Changing a nanobody against a cyanovirin-N domain protein

A surface of β-strands that mixes small hydrophobic side chains with polar and charged ones poses a chemical problem: a binder must cover the greasy patches without stranding a charge away from water. The cyanovirin-N domain protein from Trichlorobacter offered such a site. All structures and binding effects described here were computed, not measured.

Target sequence: MNTRQYIRSFLVAALLMATITGQSKAQNFSETCRNISLQGKYLSAVCMTSMKCTPGIESPCICDFLGMNCRIGRPTAIDLNQGISNLAGALKFKGTNFSTTCSNLHLEVKSGYEVAMTGSVTLHAKCKTGGLLSLDIPAALDLNTGLSNNKGVLLFDQ

Starting nanobody: QVQLVESGGGLAKPGGSLRLSCVATGTISSRYNMGWYRQAPGKDRELVAEIVFFGIIFYADSVKGRFTISRDDAKNAVYLQMSDLKSEDTAVYYCNILMFIGGTSPEDFEDYWGQGTRVTVSS

Computed backbone of the complex, before any changes:
């Protein structure tokens, strides 16, 4: 058996594994995005496109945690009011306008790159519970559960 | 189909100014980002400035305070006012439009580029 047959066998296995993983949840956007920040209700980042790059030659060039896959980064932003609501003091995806009843917005970012494990991007806020005895209570939402990077563009999940 | 027509490039001296214009024509979605990228000889294409459809603006660090991007929604046009030009600003400048396709969910996008306009800054 020569090296060429071994390489072809690996490529076929890799393609099959890619199609299997493509039927499950995609990568968390925190794994493919950098410089994740919040300005009011707007989330900004620099996210991997599908275009390969070489660190130090192309800029910006973003690599995965093992340094084995590097892609050109593209700046992107998303209006969180277009996909997040406040439901009685709880932040939920698939709603709108959370920022009209929430305050003290800030972001807590734990990159999977740094720990070679699961990362998180948590939106924190103080949100009104509503009703006659409305309170402002702490709320949190991991944005990885409802946002995806699609070729350098942040989008809400369906 | 979308076409982008850039104009306003040319020769400038250090410290000078130029204004680039780009107009998008064709079937253009209601939500799109427009911006400018540049490519210097021997380098890769890099972001200069971009306006997101809800108004957030990105600038490359190298141009902050010197360049200003603006857009005219009625004309589907984007402008780049370049001031205090430096020799390192010499490049071909490409207009880009990123159009969001479909509704808010499910959503996809299309990406179009102009042919470029050359800017040369030399003493």
């Amino acid at each position: 058996m020569n090296t060429r047959q071994y390489i072809r066998s690996f490529l076929v296995a890799a393609l099959l594994m890619a199609t299997i993983t493509g039927q499950s949840k995609a990568q968390n956007f925190s794994e493919t995005c950098r410089n994740i920040s919040l300005q009011g209700k707007y989330l900004s980042a620099v996210c991997m496109t599908s275009m390969k790059c070489t660190p130090g030659i192309e800029s910006p060039c973003i690599c995965d945690f093992l340094g084995m896959n590097c892609r050109i980064g593209r700046p992107t932003a998303i209006d969180l009011n277009q996909g997040i609501s406040n439901l009685a003091g709880a932040l939920k995806f698939k709603g709108t306008n959370f920022s009209t009843t929430c305050s003290n917005l800030h972001l807590e970012v734990k990159s999977g790159y740094e720990v070679a494990m699961t990362g998180s991007v948590t939106l924190h806020a103080k949100c009104k519970t509503g009703g006659l005895l409305s309170l402002d209570i702490p709320a949190a939402l991991d944005l990885n559960t409802g946002l995806s990077n699609n070729k350098g563009v942040l989008l809400f999940d369906q | 189909q979308v076409q982008l027509v850039e104009s306003g490039g040319g020769l400038a001296k250090p410290g000078g100014s130029l204004r680039l214009s780009c107009v998008a024509t064709g079937t253009i979605s209601s939500r799109y980002n427009m911006g400018w990228y540049r490519q210097a000889p021997g380098k890769d294409r890099e972001l200069v400035a971009e306006i997101v459809f809800f108004g957030i603006i990105f600038y490359a660090d190298s141009v902050k305070g010197r360049f200003t991007i603006s857009r005219d929604d009625a004309k589907n046009a984007v402008y780049l006012q370049m001031s205090d030009l430096k020799s390192e600003d010499t490049a071909v400048y490409y207009c880009n439009i990123l159009m969001f396709i479909g509704g808010t969910s499910p959503e996809d996008f299309e990406d179009y580029w102009g042919q470029g306009t050359r800017v040369t800054v030399s003493s």

Residues are numbered sequentially along each chain, not by an antibody scheme. At the start, the binder's CDR2 lay across target Tyr42, Ser44 and Pro75 to Ile78, while CDR3 reached target Val153. Target Arg74 formed hydrogen bonds with binder Tyr37 and Asn96 and a salt bridge with binder Asp111. Each candidate was built on the current lead, the best design up to that point, and compared with it.

The first candidate was L98F/S105D, both in CDR3. Leu98 had grazed target Arg74 and Val153, and Ser105 had grazed target Gln158. The predicted call was far worse. No reliable pose emerged, so neither the ring nor the added charge could be singled out.

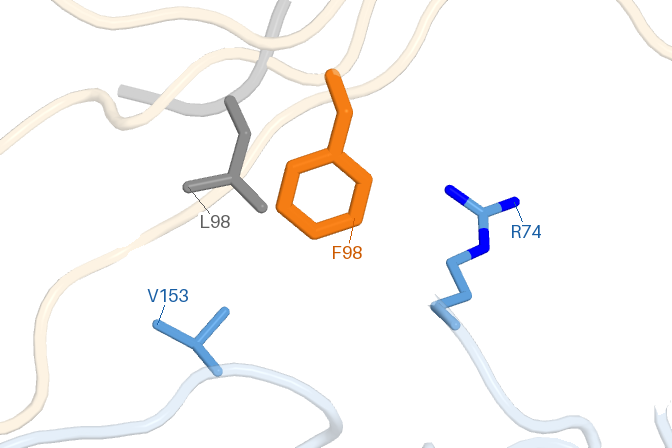
L98F beside target Arg74 and Val153, with the old side chain gray, the new one orange and target residues blue. Throughout, dashed lines are the polar contacts of just the one model drawn; only those that persist from model to model count as bonds in the text.

F54L/L98F/F109I moved aromatic rings around. Besides Leu98, it replaced Phe54, which rested on target Tyr42, Ala77 and Ile78, and Phe109, which rested on target Asn150 and Val153. This binder was predicted to stick far less well than the current lead. Its placement was uncertain, perhaps because two packing rings had gone at once.

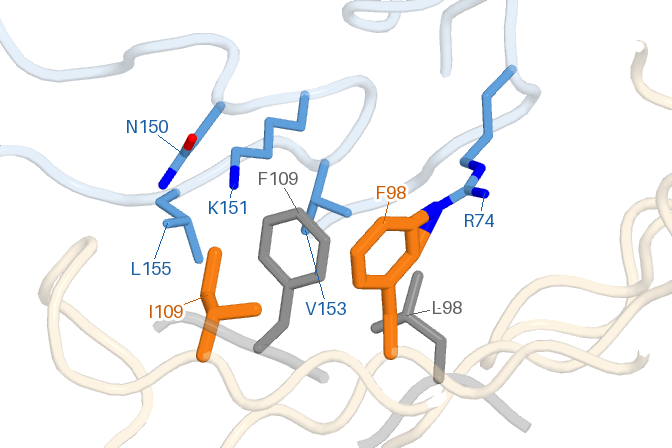
F109I and L98F with target Arg74, Asn150 and Val153.

E50Y/F58I altered CDR2, where Glu50 brushed target Arg74 and Pro75, and Phe58 covered target Ser44, Pro75 and Thr76. For predicted binding, the pair was strongly detrimental. The complex did not settle; a branched isoleucine may cover this strand surface less well than a flat ring.

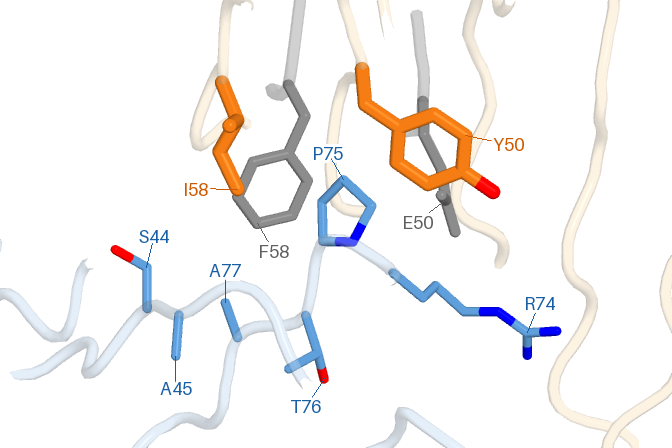
F58I and E50Y with target Ser44, Arg74, Pro75 and Thr76.

F54R/P106G exchanged the ring on target Tyr42, Ala77 and Ile78 for a charge, and removed a proline that skimmed target Gln158. The computed verdict was far worse, with no dependable pose. Arginine may have suited that hydrophobic patch poorly, although glycine could also have loosened CDR3.

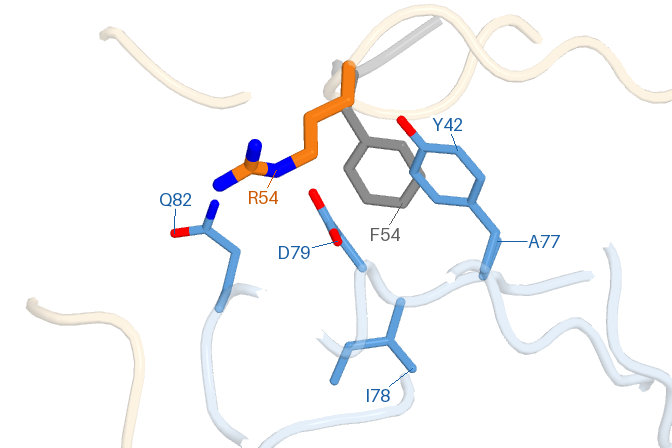
F54R with target Tyr42, Ala77, Ile78 and Asp79.

S105G removed the small side chain that had grazed target Gln158. The resulting binder was predicted to hold far better and became the current lead. Gly105 formed a backbone-to-backbone hydrogen bond with target Gln82, while binder Pro106 formed one with target Phe156 and packed against it. Glycine permits backbone angles that other residues resist, which probably let the loop lie closer.

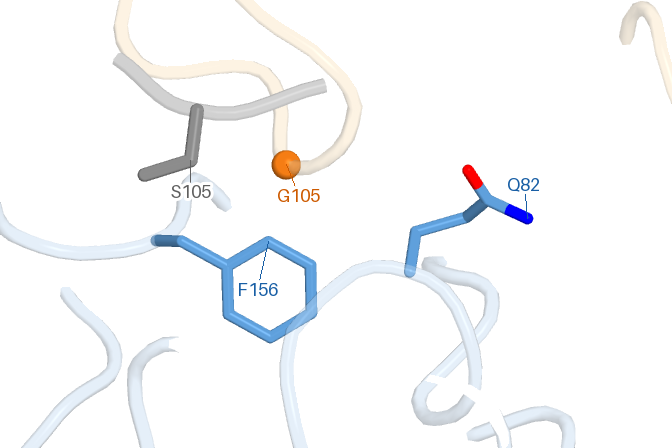
S105G with target Gln82 and Phe156.

F54Y added a hydroxyl to the ring that now contacted target Tyr42, Ala77, Ile78 and Asp79. In the model, this was highly detrimental to binding. No trustworthy pose remained, and the contacts did not explain why so small a change mattered so much.

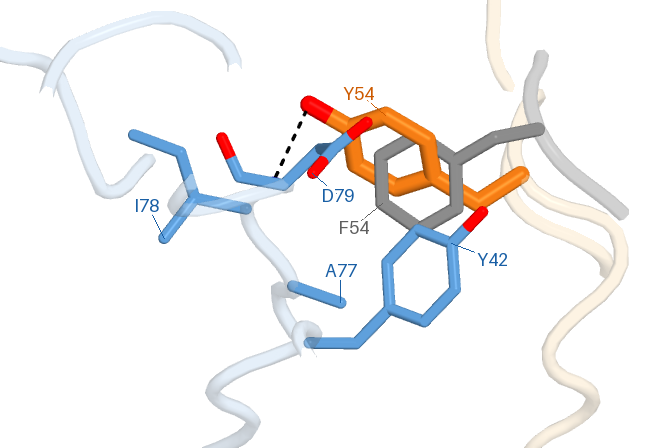
F54Y with target Tyr42, Ala77, Ile78 and Asp79.

L98F/P106R enlarged the leucine near target Arg74 and Val153 and replaced the proline that packed and hydrogen-bonded with target Phe156. The predicted call was far worse, and the binder found no clear position. Disturbing the Phe156 contact was a possible cause, but the changes were not separated.

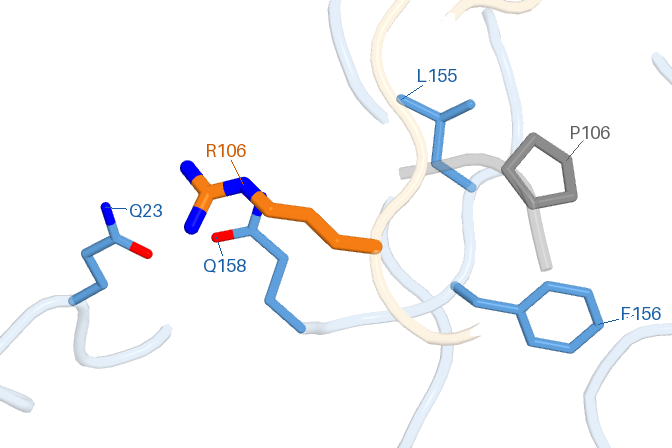
P106R with target Leu155, Phe156 and Gln158.

F53L/L98F paired the same enlargement with a change at Phe53, which had no steady target contact. This binder was expected to stick better, and it became the current lead. Phe98 packed on target Arg74 and Val153, while Leu53 only brushed target Ala77. The pose shifted: binder framework residues 44 to 46 gained contacts with target Ile57 and Ser59, while binder Tyr37 lost its hydrogen bond to Arg74 and Phe58 left target Thr76 and Ala77. A ring can lie against both arginine and valine, but L98F had fared badly with other partners, so the credit belonged to the pair.

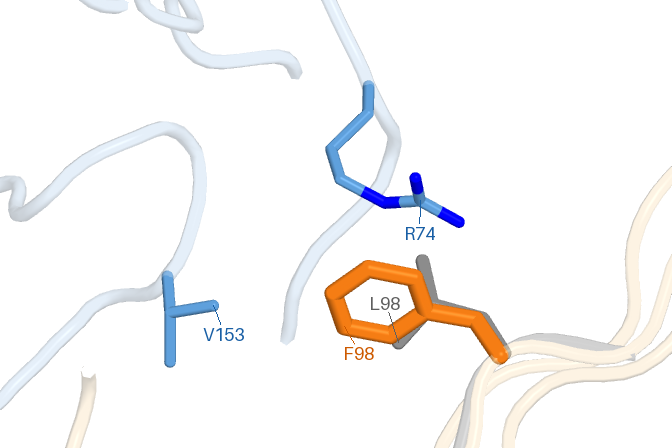
L98F with target Arg74 and Val153.

V52P/F98Y/P106I changed Val52 on target Pro75, Phe98 on target Arg74 and Val153, and Pro106, now on target Asn150. For modelled binding, the set was very damaging. No convincing pose formed; adding one proline and removing another may have reshaped both loops.

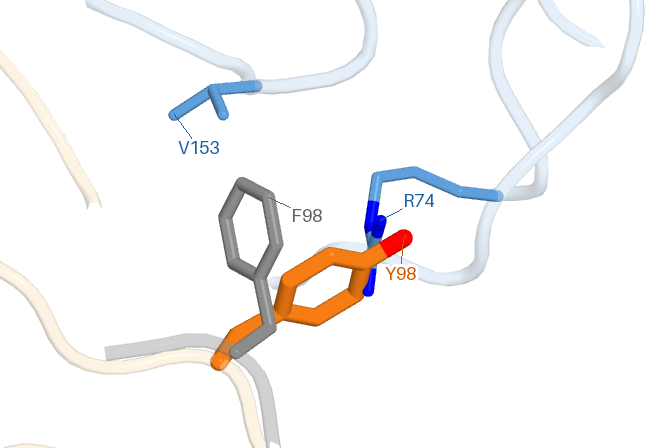
F98Y with target Arg74 and Val153.

V52L/I56Q lengthened the valine on target Pro75 and replaced the isoleucine packed against target Gln39, Tyr42 and Ser44. The computed verdict was far worse, without a settled complex. Leucine may have crowded the site, or polar glutamine may have packed less well.

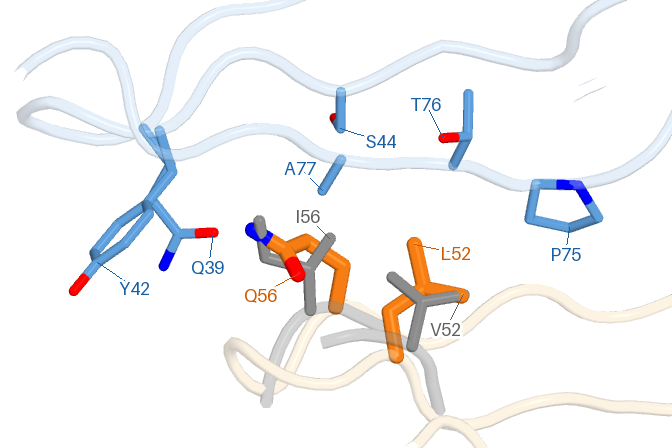
I56Q and V52L with target Gln39, Tyr42, Ser44 and Pro75.

F98L/F100L/F109A removed the rings around target Val153: Phe98 and Phe100 packed on it and Phe109 grazed it. This binder was predicted to hold far more weakly. Both leucines still packed on Val153, but position 98 lost target Arg74. Binder Tyr37 regained its hydrogen bond to Arg74, while binder Arg45 lost its backbone bond to target Ser59. The smaller side chains probably covered too little surface.

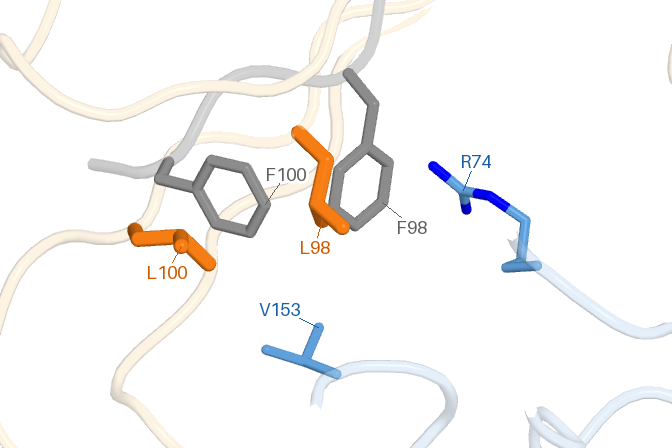
F98L and F100L with target Arg74 and Val153.

V52I/F54L/D111S changed Val52 on target Pro75, Phe54 on the target's Tyr42 patch, and Asp111, then only lightly touching target Arg74. For predicted binding, these were severely detrimental. With no reliable pose to inspect, losing either a ring or a negative charge near Arg74 was a plausible cause.

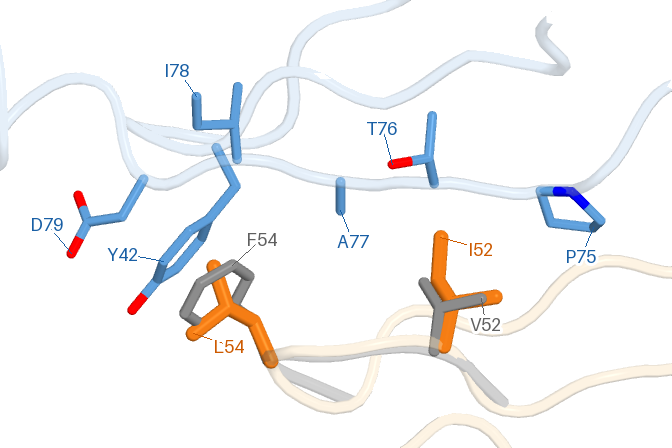
F54L and V52I with target Tyr42, Pro75, Ala77 and Ile78.

E107S replaced a CDR3 glutamate that had no steady target contact. The predicted call was no real difference, and the current lead stayed. Serine made no lasting contact either, which probably explained the tolerance, although binder Arg45 lost its backbone bond to target Ser59.

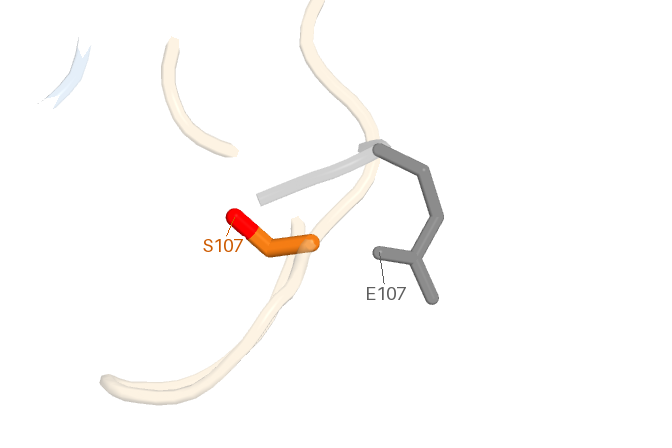
E107S, with no target residue close enough to be drawn.

F54L/I56L/F58P changed the CDR2 row of Phe54 on the target's Tyr42 patch, Ile56 on target Gln39, Tyr42 and Ser44, and Phe58 on target Ser44, Ala45, Val46 and Pro75. This binder was expected to stick far worse. It had no dependable pose, plausibly because two rings were lost and proline can disrupt a strand.

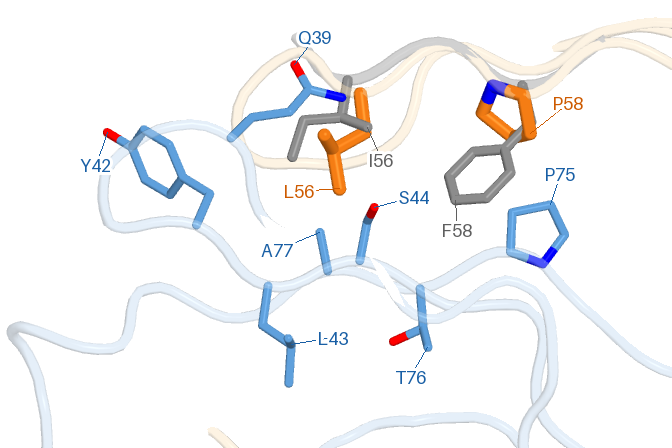
F58P and I56L with target Gln39, Tyr42, Ser44 and Pro75.

F54Y/P106R/F109T revisited the hydroxyl on the ring over the target's Tyr42 patch, and replaced Pro106 on target Asn150 and Phe109 beside target Val153. For computed binding, the combination was beneficial, and it became the current lead. Tyr54 kept the contacts with target Tyr42, Ala77, Ile78 and Asp79, Arg106 had no steady partner, and Thr109 only grazed Val153. These contacts did not explain the gain. F54Y and P106R had each appeared in much poorer candidates, so their effects apparently depended on the surrounding sequence and pose.

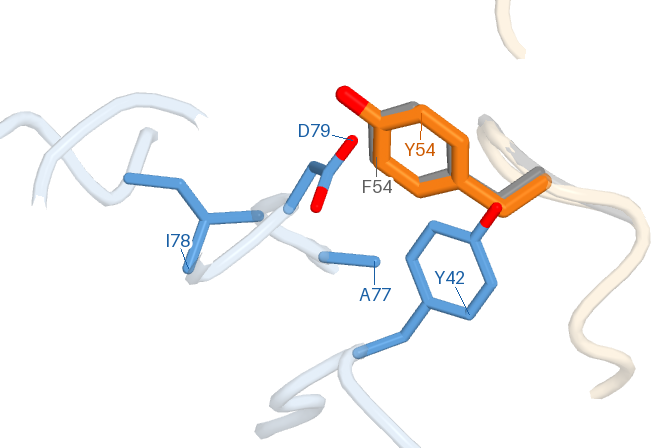
F54Y with target Tyr42, Ala77, Ile78 and Asp79.

E50Y/F98W/G105Y enlarged Glu50 on target Pro75, Phe98 on target Arg74 and Val153, and Gly105, which by then only brushed target Leu155. The predicted call was about the same, so the current lead was kept. Tyr50 added a hydrogen bond to Arg74, Trp98 also reached target Gly152, and Tyr105 packed on target residues 156 to 158. The extra contacts brought no net gain, perhaps because fitting the larger rings had a cost. Glycine at 105 was evidently not essential here.

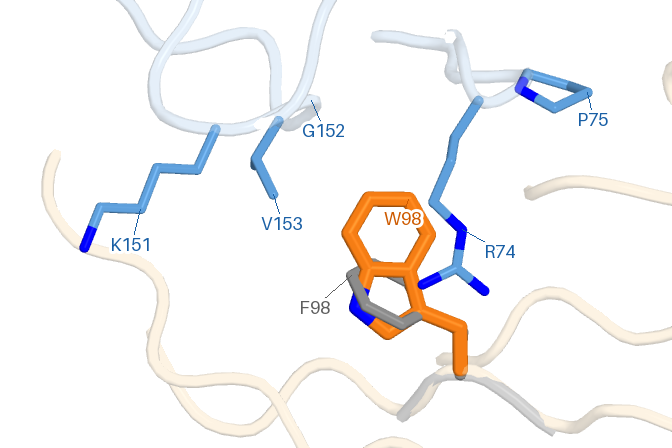
F98W with target Arg74, Gly152 and Val153.

Y54W/I56V/F98L changed Tyr54 on the target's Tyr42 patch, Ile56 on target Ser44, and Phe98 on target Arg74 and Val153. This binder was predicted to stick far worse than the current lead. Trp54 kept the same partners, but Val56 only skimmed Ser44 and target Ala77, Leu98 left Val153 and merely grazed Arg74, and binder Asp44 lost target Ile57. Thinner packing at 56 and 98 was the likeliest reason.

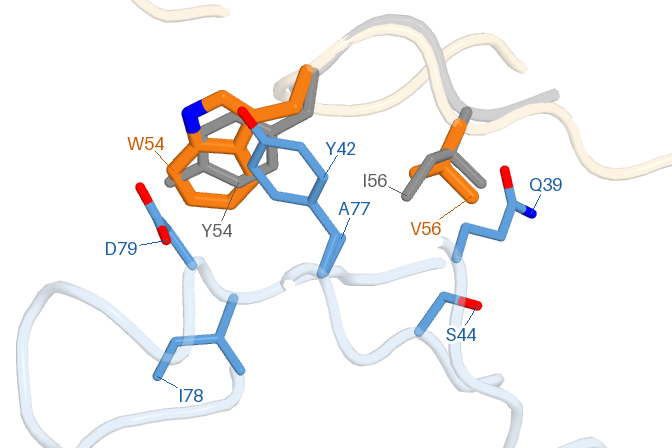
Y54W and I56V with target Tyr42, Ser44, Ala77 and Ile78.

The best design overall carried F53L/F54Y/L98F/S105G/P106R/F109T. It had a confidently modelled interface and was predicted to bind far better than the starting nanobody.

Final nanobody: QVQLVESGGGLAKPGGSLRLSCVATGTISSRYNMGWYRQAPGKDRELVAEIVLYGIIFYADSVKGRFTISRDDAKNAVYLQMSDLKSEDTAVYYCNIFMFIGGTGREDTEDYWGQGTRVTVSS

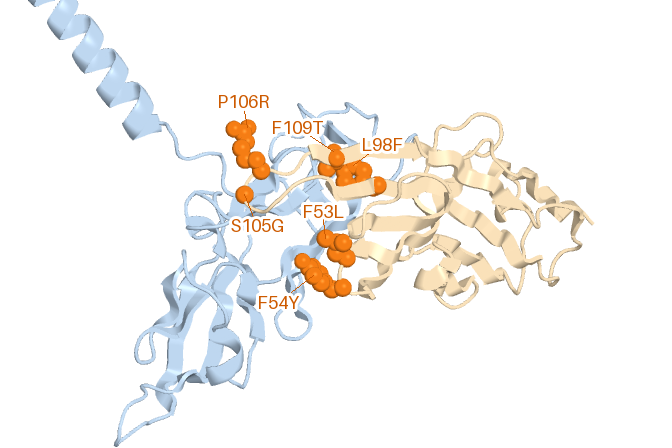
The final complex, with the target pale blue, the binder pale orange and the side chains that differ from the start as orange spheres.

The predictions favored aromatic cover across this target's strands. Binder position 54 suited tyrosine or phenylalanine, depending on context, over target Tyr42, Ala77 and Ile78, and Phe58 covered target Ser44 to Val46 and Pro75. In the final pose, position 98 suited phenylalanine, or tryptophan in one combination, spanning target Arg74 and Val153, with binder Phe100 alongside. Binder Asn96 and Asp111 supplied polar partners for Arg74, while framework Leu47 packed on target Pro60 and Pro75 and made a backbone bond with target Ser59. Glycine at 105 gave the only gain traceable to a single change, and position 107 tolerated serine.

The predictions disfavored candidates that put non-aromatic residues at binder positions 54 or 58, returned 98 to leucine, or replaced the branched hydrophobic Val52 or Ile56. Those changes always came with others, so each warning is tentative, and any change is best judged again once the pose has moved.